The binder covers a patch of a TlpA family protein disulfide reductase from Acidobacteriota, where nonpolar side chains from a helix, a strand and a loop lie among charged and polar ones.

Target sequence: MKTLATAAFLTAILTLSLSAQSSVPVGSAAPAFSGVSMDGIQIDLDDLRGSVVVLTFWSTRCSICHTEMPKVNSLVGDYDRRKVAFLSLTMENSEKINSYLRRNRLASEILPDSFGVVLKYADRGSNGVINMGFPAYFVIDKDGIVQHRSSGYDKTPQVAAAIDELVTR

Starting binder, an 87-residue minibinder: SERRRLRRRLLRLLRRHTVDGRVVNFDADAQREFIEILDALAAVEGSTGRGAAEALRELDPSDPAVKFVIAYVREDLAEAIEEEEAA

The binder's helix 4 lies across target M91, F115, L119 and I130, with salt bridges to target R61, K96 and R124 on either side. All structures and all verdicts on binding here come from computation, not experiment. Each candidate is made from, and compared with, the best design so far, called the parent. Residues belong to the binder unless marked as the target's.

## Candidate 1

Problem: What does T48→H/Y72→F do, in a loop and helix 4 respectively?

Solution: It is predicted to strengthen binding and becomes the parent. H48 still touches target N93 and adds a hydrogen bond to it. Without its hydroxyl, residue 72 loses a hydrogen bond to the backbone of target M91, but packs against target E92 as well as M91 and F115. Either swap could explain the gain.

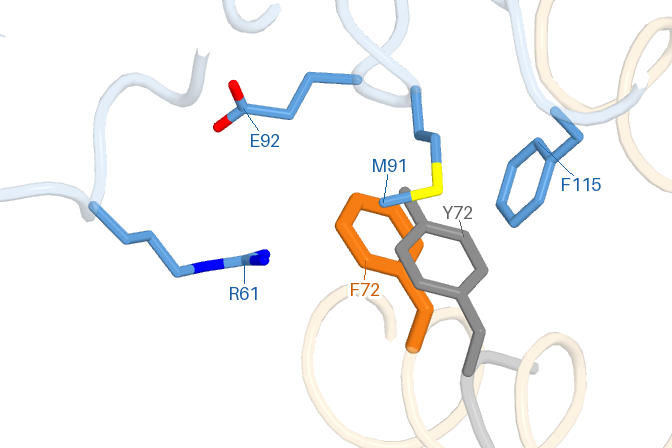
Y72→F beside target M91, E92 and F115, with the old side chain gray, the new one orange and target residues blue. Here and below, any dashes link polar atoms that lie close in one sampled model; some don't hold up in repeat predictions, and the text doesn't count them.

## Candidate 2

Problem: How does G51→N/F72→V/E79→R fare?

Solution: It ranks far worse, with no reliable bound structure. In the parent, loop residue G51 grazes target D113 and F115, while E79 on helix 4 pairs with target R61 and K96. Arginine could repel those positive partners, and valine offers less packing surface than F72, but the effects cannot be separated.

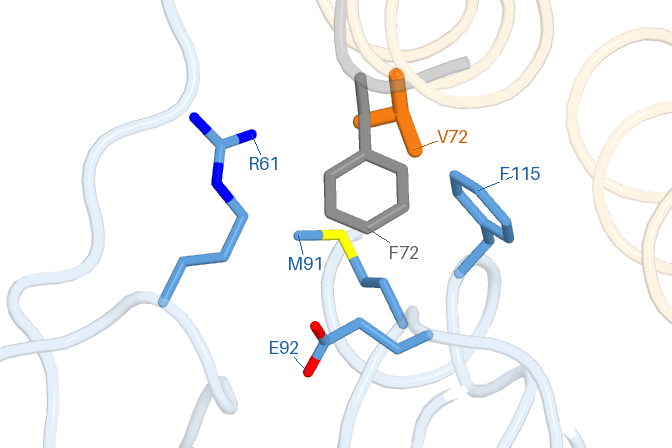
F72→V near target M91, E92 and F115.

## Candidate 3

Problem: What follows from adding a hydroxyl on helix 4 with A65→S?

Solution: The modelled interaction gets much weaker, and the binder's placement becomes uncertain. A65 nestles against target L119 and I130, nonpolar neighbours that probably cannot repay a hydroxyl for leaving water.

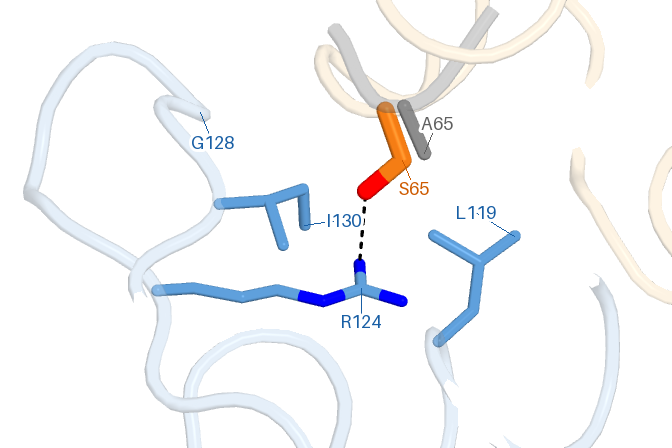
A65→S near target L119 and I130.

## Candidate 4

Problem: Does removing a charge from helix 4 with E75→Q matter?

Solution: Predicted binding is about the same, and the parent stays. E75 only brushes target R61 in this parent, whereas glutamine rests against it. The charge appears dispensable.

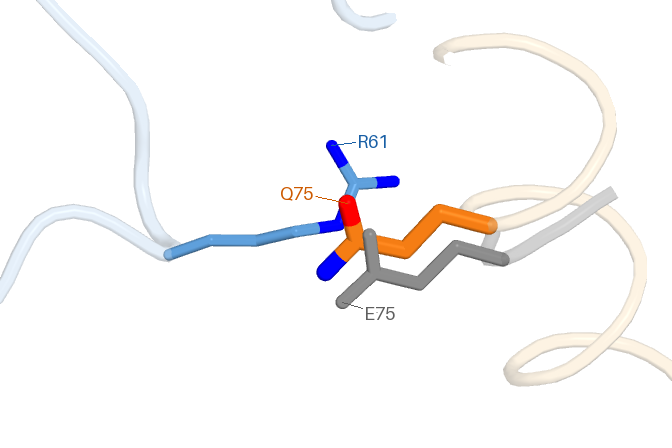
E75→Q beside target R61.

## Candidate 5

Problem: What about R7→W/H48→N/L59→M, in helix 1 and two loops?

Solution: This is a poorer predicted binder. N48 touches target N93 but lacks histidine's hydrogen bond, a plausible though unproven cause. Neither version of residue 7 contacts the target steadily, and residue 59 stays at the fringe of target L119.

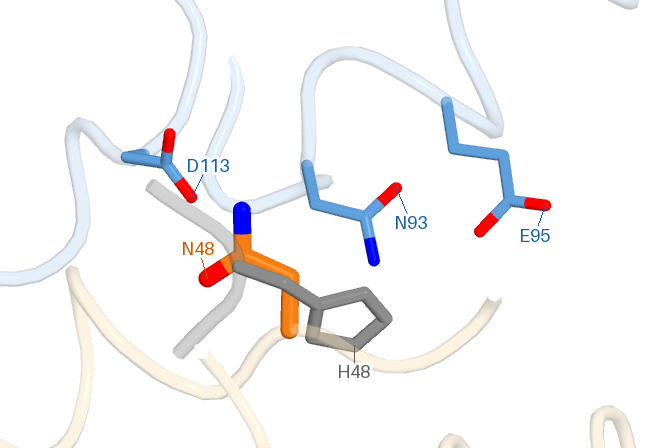
H48→N near target N93, E95 and D113.

## Candidate 6

Problem: How does A55→G in helix 3 affect the design?

Solution: It is expected to reduce affinity. Alanine's methyl rests on target F115, while glycine only skims target G116 and L119. L59 now packs against target L119, but apparently cannot offset the lost contact or glycine's tendency to loosen helices.

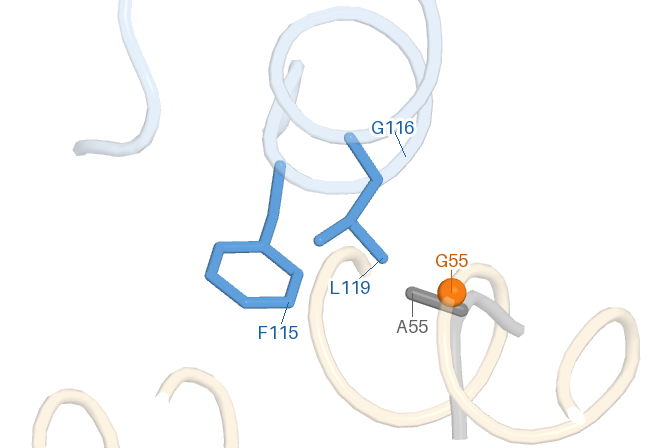
A55→G near target F115, G116 and L119.

## Candidate 7

Problem: What comes of A65→I/F72→H/D76→E, all on helix 4?

Solution: The candidate ranks worse. I65 keeps alanine's contacts and reaches target R124, but H72 retains only target F115, and F68 loses target M91 and V118. E76 gives up aspartate's salt bridge with target R61 and approaches the like-charged target D113. These losses may outweigh the gains, which include a hydrogen bond from S47 to target D113.

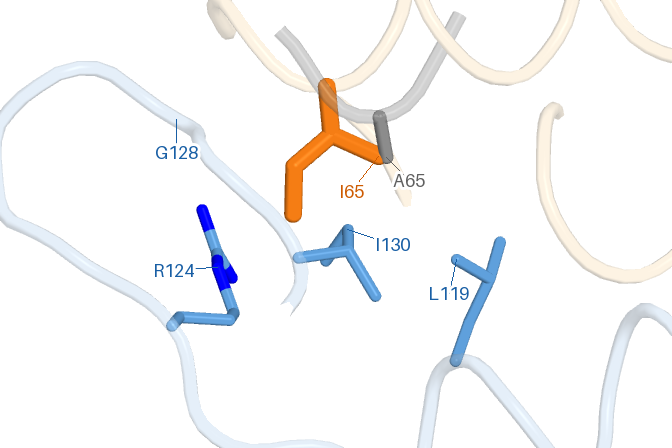
A65→I near target L119, R124 and I130.

## Candidate 8

Problem: What happens when F72→L exchanges one nonpolar side chain for another?

Solution: It is predicted to weaken binding greatly, leaving no dependable pose. F72 lies against target M91, E92 and F115. Branched leucine may fit this spot poorly, which suggests that being hydrophobic is not enough.

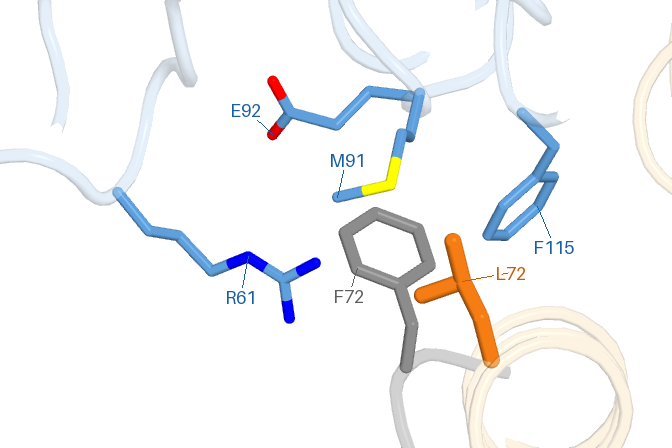
F72→L near target M91, E92 and F115.

## Candidate 9

Problem: How does a different ring on helix 4, F68→H, perform?

Solution: The modelled interaction gets weaker. F68 contacts target M91, V118, L119 and I130. Histidine keeps I130, hydrogen-bonds to its backbone and touches target V129, but loses the rest. A smaller, more polar ring seems to cover this oily patch less well.

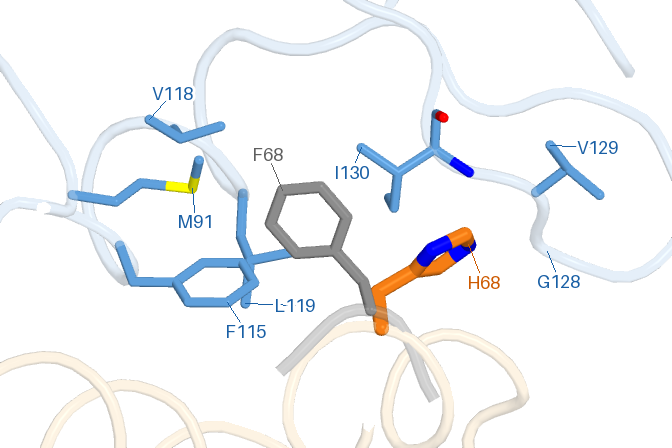
F68→H near target M91, V118, L119, V129 and I130.

## Candidate 10

Problem: What does helix 4 make of F68→Y/F72→N/E75→L?

Solution: This is a better predicted binder and the new parent. Y68 preserves phenylalanine's contacts. N72 touches target M91 and F115 but no longer E92, so a ring is not essential here. L75 leans on target R61, whose side chain has a nonpolar stretch. The gain comes despite D76 nearing the like-charged target E92, and no single swap can claim it.

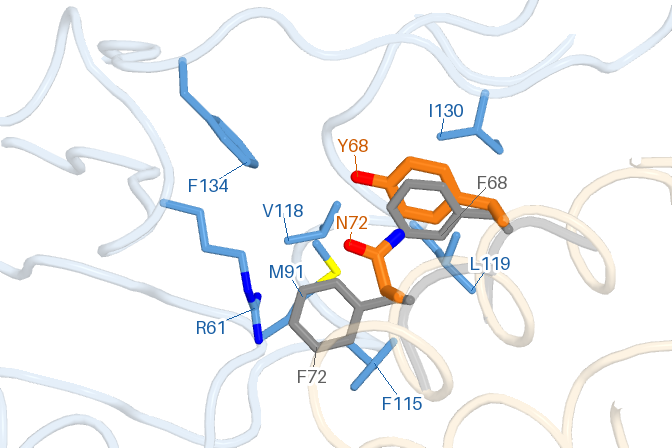
F68→Y/F72→N near target M91, F115, L119 and I130.

## Candidate 11

Problem: What is the effect of A52→N in helix 3?

Solution: It is expected to enhance affinity and is carried forward. Like alanine, asparagine touches target F115, but its amide can donate and accept hydrogen bonds, and N52 bonds to the backbone of target D113, F115 and G116. The binder shifts: L38 and L56 meet target F115 and V69 meets target L119, while H48 leaves target N93 and A55 leaves target F115. The new hydrogen bonds plausibly anchor this arrangement.

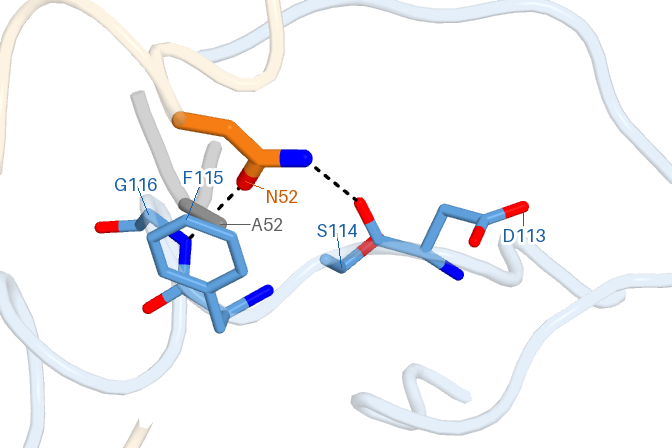
A52→N near target D113, F115 and G116, with the old binder laid onto the new pose.

## Candidate 12

Problem: Does shortening an acid on helix 4 with E79→D change anything?

Solution: It ranks far worse. Aspartate still pairs with target R61 and K96, but the binder moves, separating R3 from target E95, L38 from target F115 and N52 from the backbone of target D113. The shorter reach may keep the local salt bridges at the expense of distant contacts.

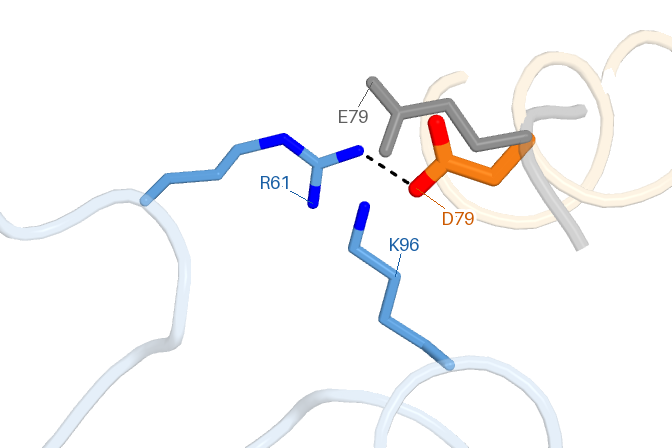
E79→D beside target R61 and K96.

## Candidate 13

Problem: How does the loop swap F26→H turn out?

Solution: The modelled interaction gets much weaker. Neither side chain steadily touches the target, yet the pose shifts and R3, L38 and N52 lose the same contacts as with E79→D. Direct contacts do not explain this; F26 may support the binder's own fold.

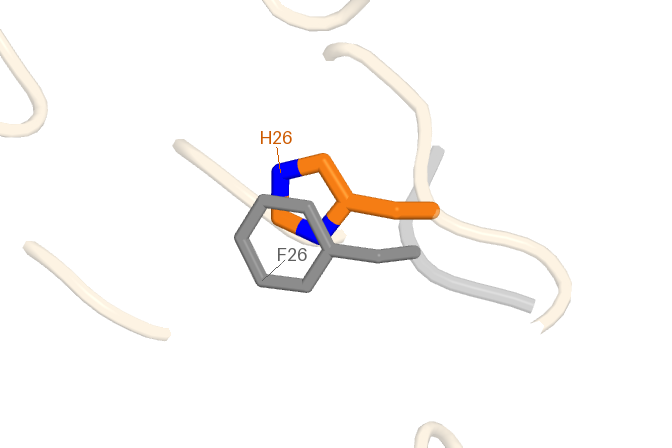
F26→H, with no target residue close enough to draw.

## Candidate 14

Problem: What results from G49→Y/R50→K, neighbours in a loop?

Solution: This is a far poorer predicted binder, with no trustworthy placement. In the parent, both backbones hydrogen-bond to that of target S34, and R50 also bonds to the backbone of target V36 and P112. Tyrosine may disfavor a shape that glycine allows, or lysine may fail to reproduce arginine's bonding.

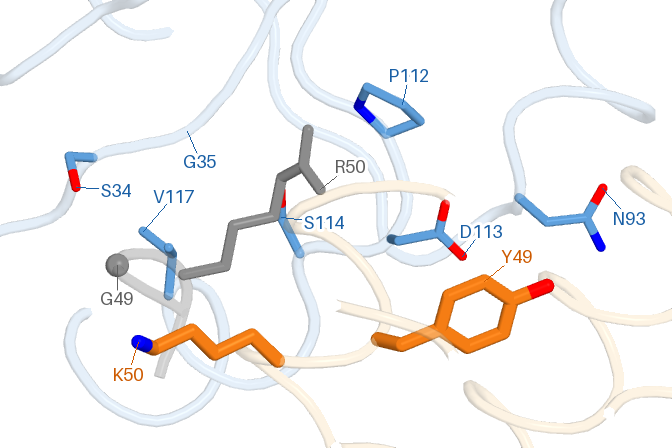
G49→Y/R50→K near target S34, G35 and P112, with the variant laid onto the parent's pose.

## Candidate 15

Problem: Where does Q31→H/N52→A, in helices 2 and 3, lead?

Solution: It is predicted to weaken binding. Residue 31 has no lasting target contact either way. A52 still touches target F115 but loses asparagine's hydrogen bonds, and the shifted binder draws L38 and L56 away from that ring. This mirrors A52→N, making residue 52 the likelier cause.

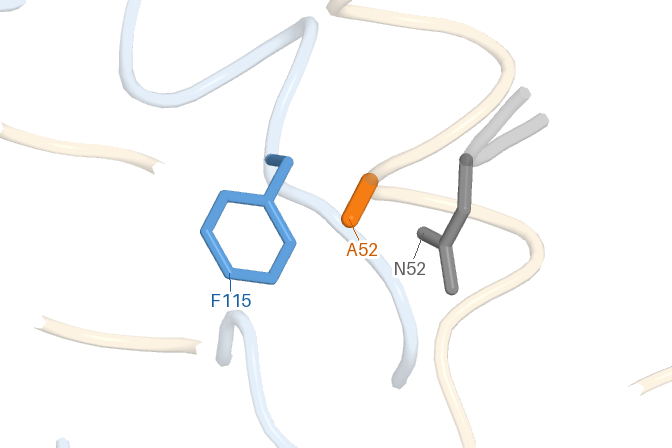
N52→A beside target F115, with the old binder laid onto the new pose.

## Candidate 16

Problem: How does A65→T/Y68→F/L77→D on helix 4 compare?

Solution: It ranks far worse and yields no convincing complex. In the parent, A65 and Y68 rest on target I130, Y68 also meets target M91, and L77 scarcely reaches target N93. Earlier parents tolerated F68, so suspicion falls on threonine's hydroxyl, recalling A65→S, or on the new charge at 77.

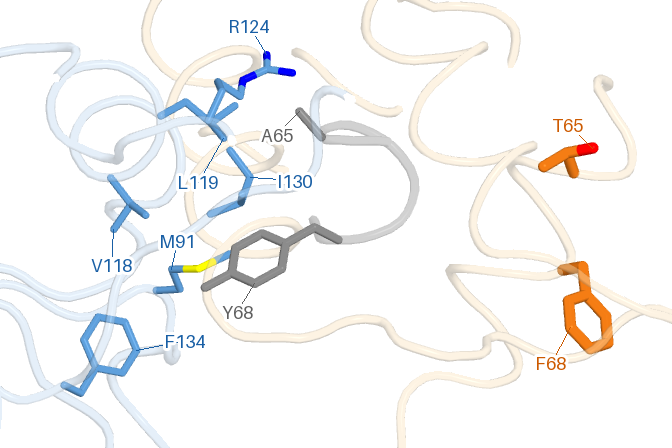
A65→T/Y68→F near target M91, L119 and I130, with the variant laid onto the parent's pose.

## Candidate 17

Problem: What does N52→A/I70→L/E79→D do across helices 3 and 4?

Solution: It is expected to reduce affinity. Residue 52 loses its hydrogen bonds, D79 keeps its salt bridges with target R61 and K96, and residue 70 still makes no steady target contact. The binder shifts, parting R3 from target E95. The drop is smaller than for E79→D alone, so these effects do not simply add.

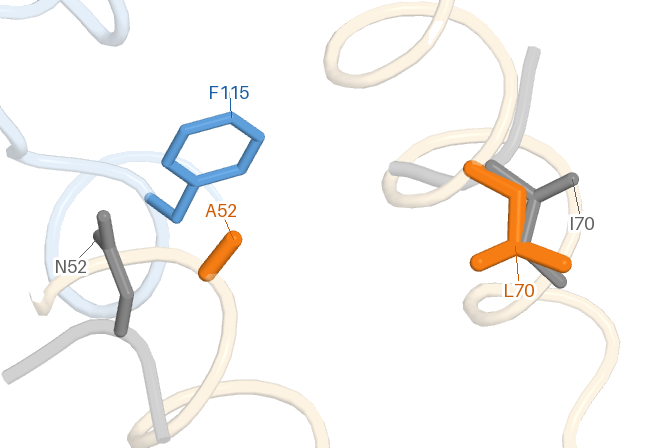
N52→A/I70→L with target F115, the old binder laid onto the new pose.

## What the target wants

The best design is candidate 11, carrying T48→H/A52→N/F68→Y/Y72→N/E75→L. It ranks far better than the start, and its interface is confidently predicted.

Final binder: SERRRLRRRLLRLLRRHTVDGRVVNFDADAQREFIEILDALAAVEGSHGRGNAEALRELDPSDPAVKYVIANVRLDLAEAIEEEEAA

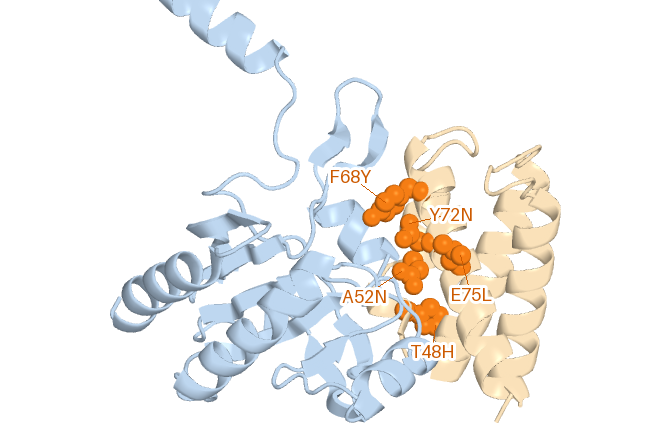
The final complex, with the target pale blue, the binder pale orange and side chains that differ from the start as orange spheres.

The predictions favor nonpolar cover for the middle of the patch: L38, L56, V69 and V73 around target F115, a phenylalanine or tyrosine ring at 68 against target M91 and I130, and a small alanine at 65. Position 72 is selective, with phenylalanine and asparagine both appearing in improved designs.

They also favor hydrogen bonds to the target's backbone, from asparagine at 52 and the G49–R50 loop. At the rim, glutamate at 79 pairs with target R61 and K96, D76 with target R61, D63 with target R124, and R3 and R7 with target E95. Position 75 can contact target R61 without a charge.

The predictions advise against a hydroxyl at 65, glycine at 55, histidine at 68, leucine at 72 and a shorter acid at 79. They also favor keeping F26, although it makes no steady contact with the target.